# Reshaping a nanobody against an Ilyobacter hydrolase

Our target is a hydrolase from Ilyobacter, possibly just one domain of it.

Target sequence: MIIAIDFDGTIVESAFPKIGKIKANAERVIKRLFGEGHKIIIWTCRPINNKGLDEMKKWLKENDIPYHKINENIDGIGMTTSNKVCADVYIDDMDVHCMEKGVDWYHIEEIFENTGVFRLKFPKPSRS

The site spans two helical stretches, K31 to E36 and K57 to K61, a strand bearing K39, and loops around D64 to I70 and R119 to F122. Facing it is a 116-residue nanobody, our binder.

Starting sequence: EVQLVESGGGLVQAGGSLRLSCAASGSISSSYAAGWYRQAPGKQRVVVASILSSGEAYYSNSVKGRFTISRDNAKNTVYLQMNSLKPEDTAVYYCWLYEYPYDEYWGQGTQVTVSS

Folding the sequences together gives this model.
């Protein structure tokens, strides 16, 4: 599947223009998505002009967060889109269901196990 | 550019074992991730197993407990040990390599056929 994932407020705590602390379980779940063969688009509003995007790219590399594209479609989808990237799932703290409590990567992993996005059920660390 | 060459495929009886090898050439094999995909006749290519540079491995449900992925960075080689083979494991097996942040490489594939 193709998974589009926001950066600020989703992978890291919201602190824009700075980069906040990585959210609990984000690294583990993203690496699992990648290791189970999913394609990852980082879909961010970080600006090019203020080096905000470059700081994010450096941070992603330093923290071993895998991805396939930034703000671009995965190759070979057979179409060109306008401003929206084409994905099967979108993970974003600006989702209406996230507005009160934010992104919960522990719950996302449970959803992916229960819907068959993840092919295995892993022992998970304690919630927090 | 990295070239991947698979070996170790062939015909085996159900319950048997095979070990696939994937040798990387023309590039450093210590990449972010390596893996094995397979494609059965008339089906899409799907992930079988992957291993990150950390050594963390991931398996599809259909092969968990039967297959083991490993890598030998000194030999630039990725392995897939396939035990307790079933007829449904019959497919072309492709080696896969990921170099951070974008680059994916694929082998030409090796046929595995499991007879009942």
């Amino acid at each position: 599947m193709i998974i589009a994932i926001d950066f600020d407020g989703t992978i890291v705590e919201s602190a824009f223009p700075k980069i906040g602390k990585i959210k609990a379980n984000a690294e583990r779940v993203i690496k699992r998505l990648f290791g189970e063969g999913h394609k990852i688009i980082i879909w961010t509003c970080r600006p090019i002009n203020n080096k905000g995007l470059d700081e994010m790219k450096k941070w992603l590399k330093e923290n071993d967060i895998p991805y396939h594209k930034i703000n671009e479609n995965i190759d070979g989808i057979g179409m060109t889109t306008s401003n929206k990237v084409c994905a099967d799932v979108y993970i974003d703290d600006m989702d209406v269901h996230c507005m009160e409590k934010g992104v919960d990567w522990y719950h996302i992993e449970e959803i992916f196990e229960n819907t068959g996005v993840f092919r295995l059920k892993f022992p998970k660390p304690s919630r927090s | 550019e990295v070239q991947l060459v698979e070996s170790g495929g062939g015909l085996v009886q159900a319950g048997g074992s095979l070990r696939l090898s994937c040798a990387a050439s023309g590039s450093i094999s210590s990449s972010y991730a390596a893996g094995w995909y397979r494609q059965a006749p008339g089906k899409q290519r799907v992930v079988v197993a992957s291993i990150l540079s950390s050594g963390e491995a991931y398996y599809s449900n259909s092969v968990k407990g039967r297959f083991t992925i490993s890598r030998d960075n000194a030999k630039n080689t990725v392995y897939l040990q396939m035990n307790s083979l079933k007829p449904e494991d019959t497919a072309v097996y492709y080696c896969w390599l990921y170099e951070y942040p974008y680059d994916e490489y694929w082998g030409q594939g090796t046929q595995v056929t499991v007879s009942s």

We number each chain sequentially, without an antibody numbering scheme. Every structure and outcome here comes from computation, and none has been measured. We compare each variant with the parent sequence, the best design so far. Mutations are always in the binder.

## S31->I, S53->R and Y98->F

In this model, S31->I, S53->R and Y98->F appear to improve binding. In CDR2, R53 reaches target D64 with a salt bridge that serine could not make. In CDR3, F98 still rests against target F34 but, lacking a hydroxyl, loses the hydrogen bond to target Y67's backbone. Binder I31 makes no lasting contact. The salt bridge may explain the gain, though it is not tested alone. We carry all three forward.

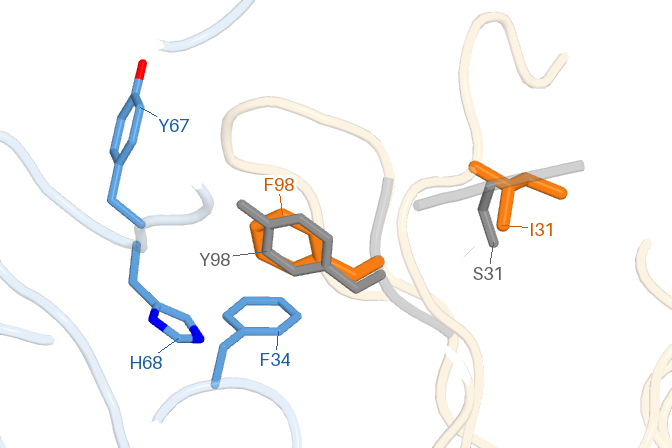
Y98->F and S31->I with target F34, Y67 and H68, showing old side chains in gray, new ones in orange and target residues in blue. In every panel, a dashed line is a polar contact in that particular model; a bond that most other predictions lack is treated as absent in the text.

## Y32->R, R53->K and Y58->D

With Y32->R, R53->K and Y58->D, we likely have a far poorer binder, and no reliable pose emerges. In the parent, binder Y32 lies against target F34, D64 and P66, while binder Y58 covers target R32, G35, E36 and F122. Charged replacements probably cannot supply those broad aromatic surfaces.

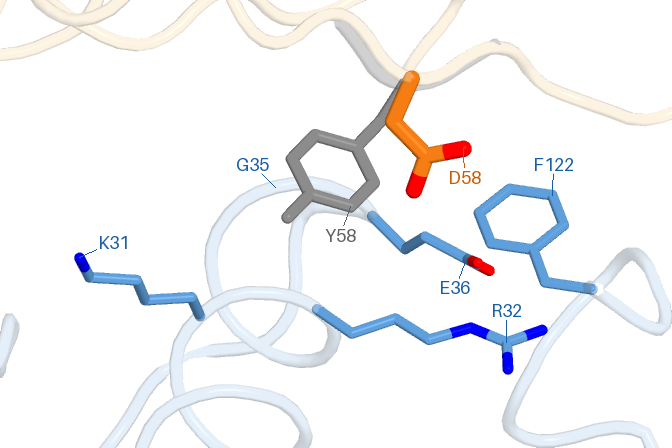
Y58->D overlaid on the parent's pose, with target K31, R32, G35, E36 and F122.

## Y102->K

For Y102->K, the computed outcome is about flat. The CDR3 tyrosine leans on target Y67 and H68, whereas lysine only grazes H68. That ring therefore seems dispensable, but with no gain we keep the parent.

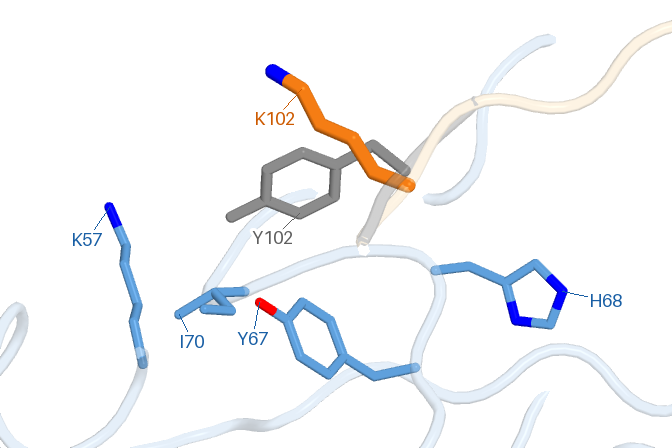
Y102->K with target K57, Y67, H68 and I70.

## A33->V, R53->K and Y102->F

After A33->V, R53->K and Y102->F, the predicted interface is far less stable, and the binder's placement becomes uncertain. Since position 102 tolerates lysine, suspicion falls on the others. Valine may crowd target F34, which binder A33 touches, or lysine may reach target D64 less well than arginine.

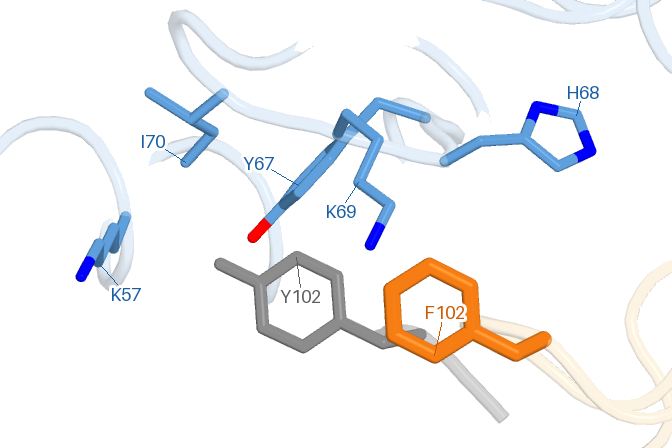
Y102->F with target K57, Y67, H68, K69 and I70.

## Y32->F, Y58->E and Y100->N

Y32->F, Y58->E and Y100->N appear to leave modelled binding much weaker, without a dependable pose. Phenylalanine cannot donate the side-chain hydrogen bond that binder Y32 probably makes to target D64's backbone. Glutamate brings negative charge near target E36. Asparagine may be too short to copy binder Y100, which hydrogen-bonds to the backbone of target L60, K61 and I65.

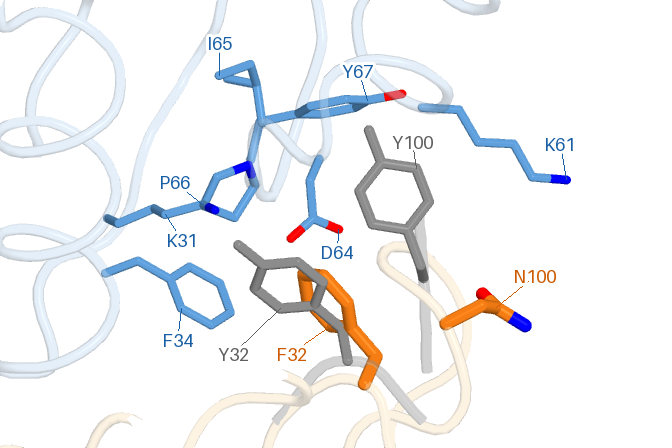
Y32->F and Y100->N overlaid on the parent's pose, with target F34, K61, D64, I65 and P66.

## A34->M

A34->M gives what is likely a better binder in the model. Neither side chain at this CDR1 position steadily touches the target, so contacts do not explain the gain. Methionine might fill space within the nanobody and support its loops. It joins the parent sequence.

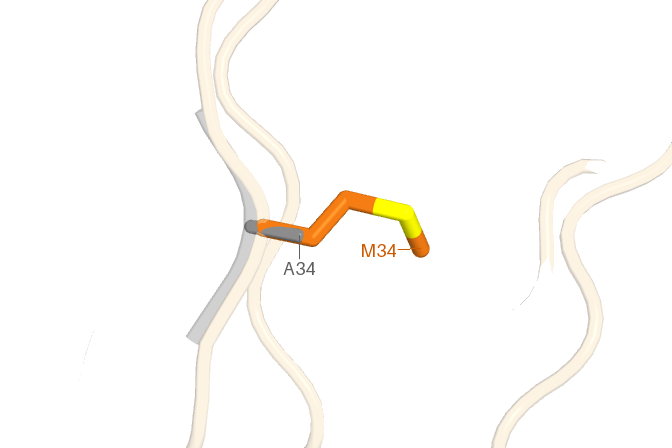
A34->M, with no target residue near enough to draw.

## L52->D, Y100->D and Y102->K

The computed outcome of L52->D, Y100->D and Y102->K is strongly negative, with no trustworthy pose. Binder L52 normally nestles against target K31 and F34, a poor place to bury a charge. Aspartate also lacks the reach of binder Y100. Either seems a likelier cause than the lysine, which is neutral alone.

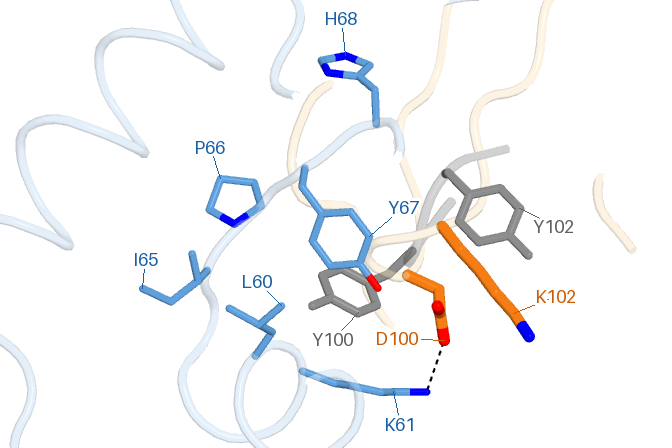
Y100->D and Y102->K with target L60, K61, I65, Y67 and H68.

## R53->S, E56->S and P101->G

Following R53->S, E56->S and P101->G, the modelled interface is much less stable. Binder position 53 loses its salt bridge to target D64, position 101 leaves target Y67, and binder Y100 drops its hydrogen bond to target K61. Position 56 has no steady contact either way, so the other mutations look more responsible.

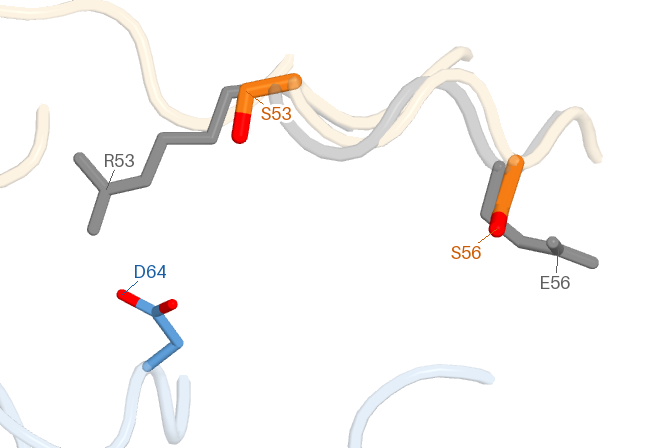
R53->S and E56->S with target D64.

## L52->E, Y58->N and Y100->F

In this model, L52->E, Y58->N and Y100->F appear to weaken binding greatly, and the pose is unresolved. Glutamate puts charge beside target F34, asparagine shrinks the surface facing target R32 to E36, and phenylalanine removes the hydroxyl that probably anchors binder Y100. We cannot separate these effects.

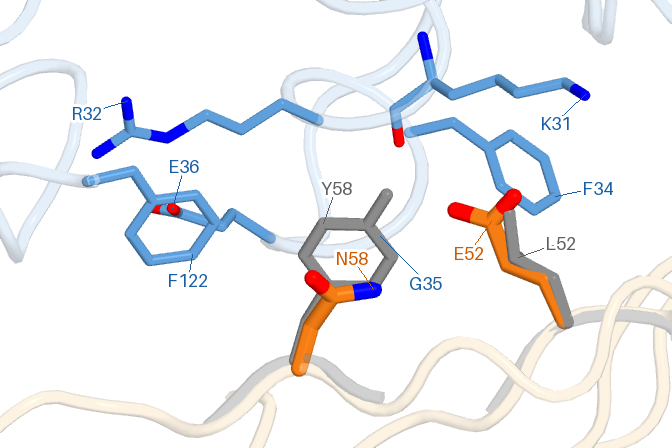
Y58->N and L52->E overlaid on the parent's pose, with target K31, R32, F34, G35 and E36.

## P101->G

P101->G on its own yields a far poorer predicted binder. Proline sits against target Y67, while glycine makes no lasting contact, and neighboring binder Y102 loses target H68. Proline probably supplies both a nonpolar surface and a stiff CDR3 backbone. This mutation could also account for the earlier triple mutant that contains it.

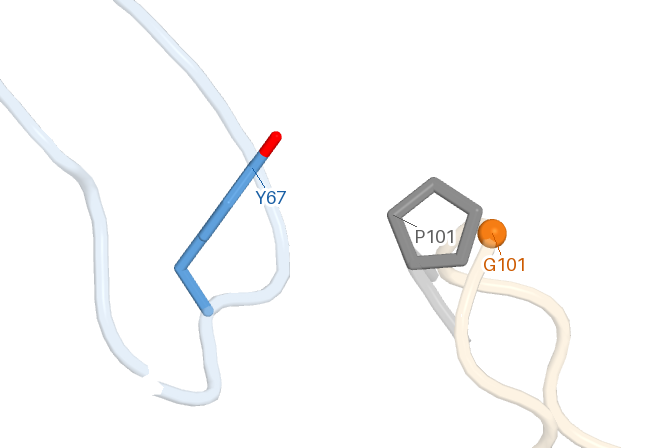
P101->G with target Y67.

## S30->D, A57->T and D103->N

For S30->D, A57->T and D103->N, the computed outcome is positive. Binder D30 just brushes target K61, and binder T57 and N103 make no steady contact. However, binder E56 now forms a salt bridge with target K31. The benefit may be indirect, and no single mutation can claim it. All three enter the parent sequence.

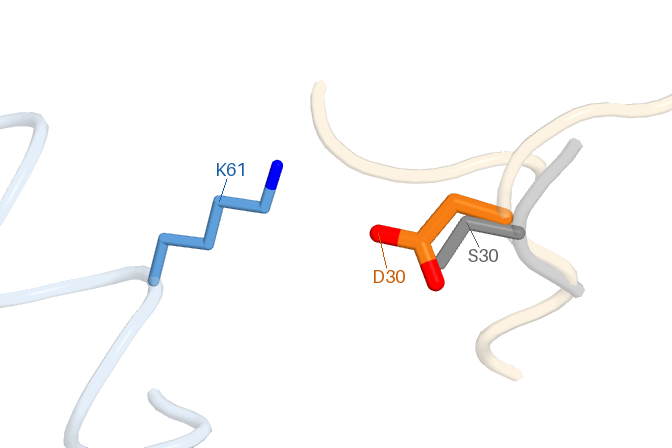
S30->D with target K61.

## S54->T, Y58->A and W96->Y

With S54->T, Y58->A and W96->Y, the predicted interface is far less stable. Binder A58 keeps target G35 but loses R32 and E36. Binder Y96 only skims target F34, where tryptophan sits firmly. Position 54 stays marginal, and framework contacts with target E36 and L120 disappear. Reduced aromatic coverage is a plausible cause.

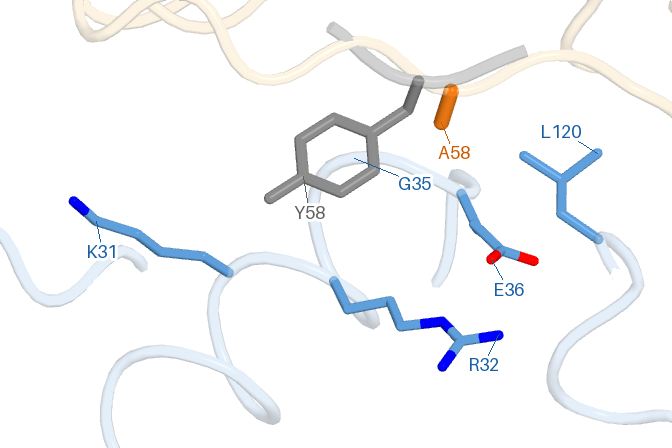
Y58->A with target K31, R32, G35, E36 and L120.

## W96->I, Y100->W and P101->F

W96->I, Y100->W and P101->F appear to leave the binder much worse in the model. Binder W100 spreads across target L60 to P66 but loses tyrosine's backbone hydrogen bonds. Binder I96 falls away from target F34, and F101 trades target Y67 for K61. A new salt bridge from binder D30 to target K61 does not compensate. Broader contact apparently cannot make up for these specific losses.

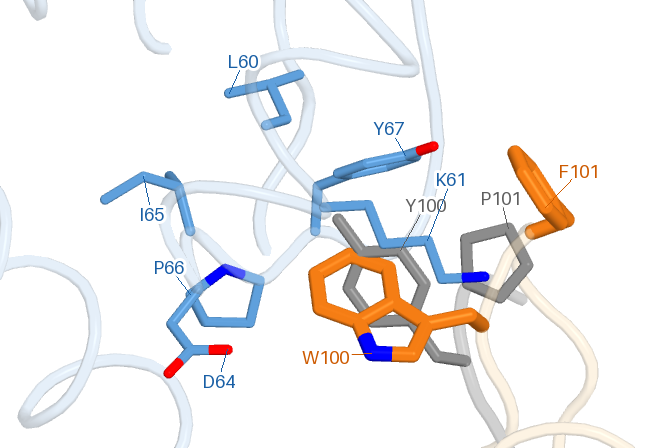
Y100->W and P101->F with target L60, K61, D64, I65, P66 and Y67.

## Y32->T, Y100->R and Y102->L

Y32->T, Y100->R and Y102->L likely make a far poorer binder, which the model cannot place reliably. Threonine is probably too small to span target F34 and P66, and arginine brings positive charge toward target K61. Leucine removes a ring that already seems dispensable.

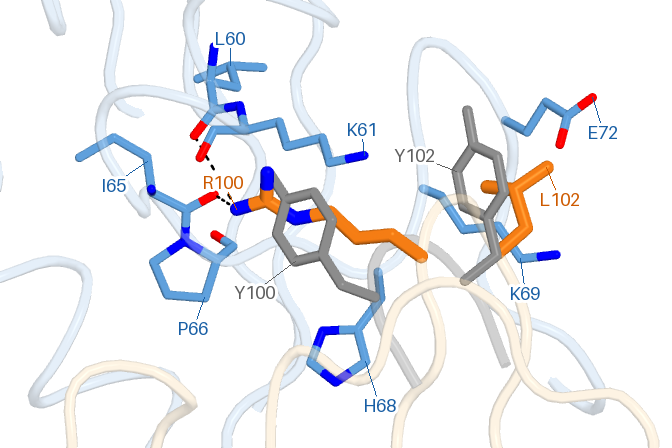
Y100->R and Y102->L with target L60, K61, I65, P66 and H68.

## S54->R, Y58->R and P101->M

The computed result for S54->R, Y58->R and P101->M is strongly negative, with no settled pose. The arginines would lie near target K31 and R32, where like charges may repel. Methionine is nonpolar but lacks proline's constraint on the loop.

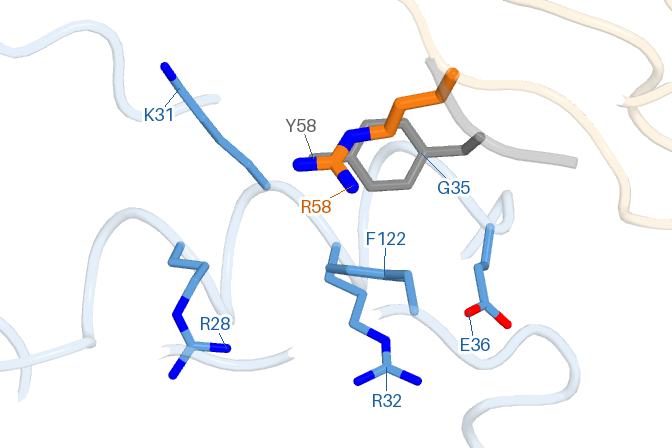
Y58->R with target R28, K31, R32, G35 and E36.

## Y32->R, L52->M and E56->S

After Y32->R, L52->M and E56->S, the modelled interface is much less stable and its geometry uncertain. The binder gives up both an aromatic ring and leucine's branched shape beside target F34. Serine also cannot maintain the salt bridge that binder E56 now makes with target K31. Each could contribute.

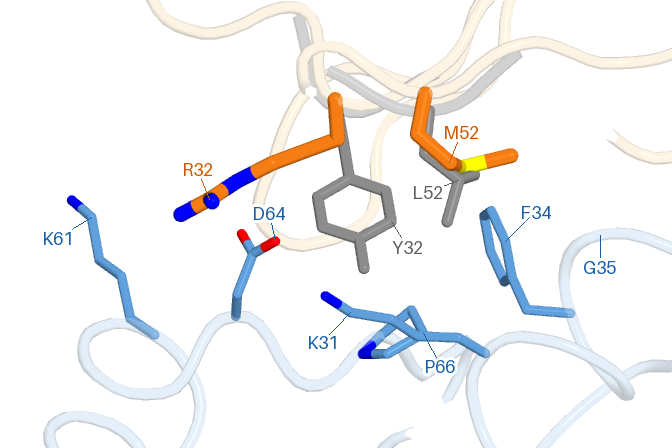
Y32->R and L52->M overlaid on the parent's pose, with target K31, F34, D64 and P66.

## E56->G, F98->V and Y100->R

In this model, E56->G, F98->V and Y100->R appear to impair binding severely, leaving no credible pose. Glycine removes the charge paired with target K31, valine probably cannot span target F34 and H68 as binder F98 does, and arginine displaces the hydrogen-bonding tyrosine.

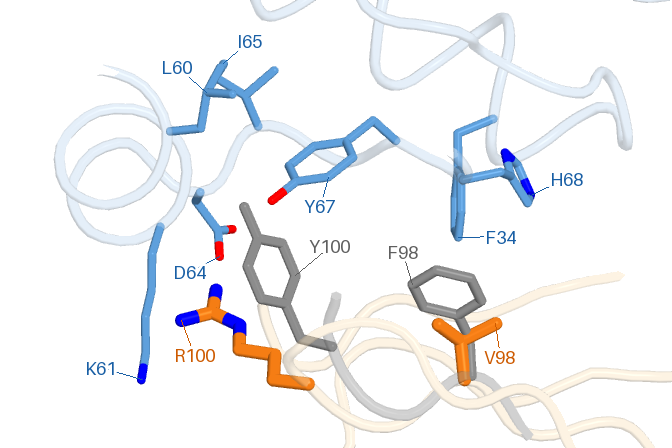
Y100->R and F98->V overlaid on the parent's pose, with target F34, L60, K61, I65 and H68.

## What this target wants

Our best design carries S30->D, S31->I, A34->M, S53->R, A57->T, Y98->F and D103->N. It is predicted to bind far better than the starting nanobody, with moderate confidence in the interface.

Final sequence: EVQLVESGGGLVQAGGSLRLSCAASGSISDIYAMGWYRQAPGKQRVVVASILRSGETYYSNSVKGRFTISRDNAKNTVYLQMNSLKPEDTAVYYCWLFEYPYNEYWGQGTQVTVSS

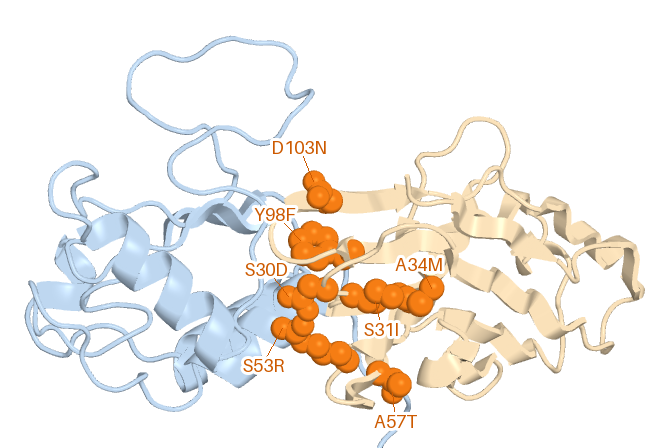
The final complex, with the target in pale blue, the binder in pale orange and side chains that differ from the start as orange spheres.

The predictions favor a nonpolar, largely aromatic collar around target F34, built from binder Y32, A33, L52, W96 and F98. They favor tyrosine at binder position 58 to cover target R32 to E36, tyrosine at 100 to hydrogen-bond with the target backbone, and proline at 101 against target Y67. Around these, binder R53, E56 and E104 pair with target D64, K31 and K39, respectively. Binder position 102 is more forgiving, and methionine is favored at 34 despite making no steady contact.

The predictions argue against glycine at 101, and against shrinking or charging the central nonpolar and aromatic side chains. The proline has the firmest evidence, because it is tested alone. Most other preferences are inferred from mutations made together.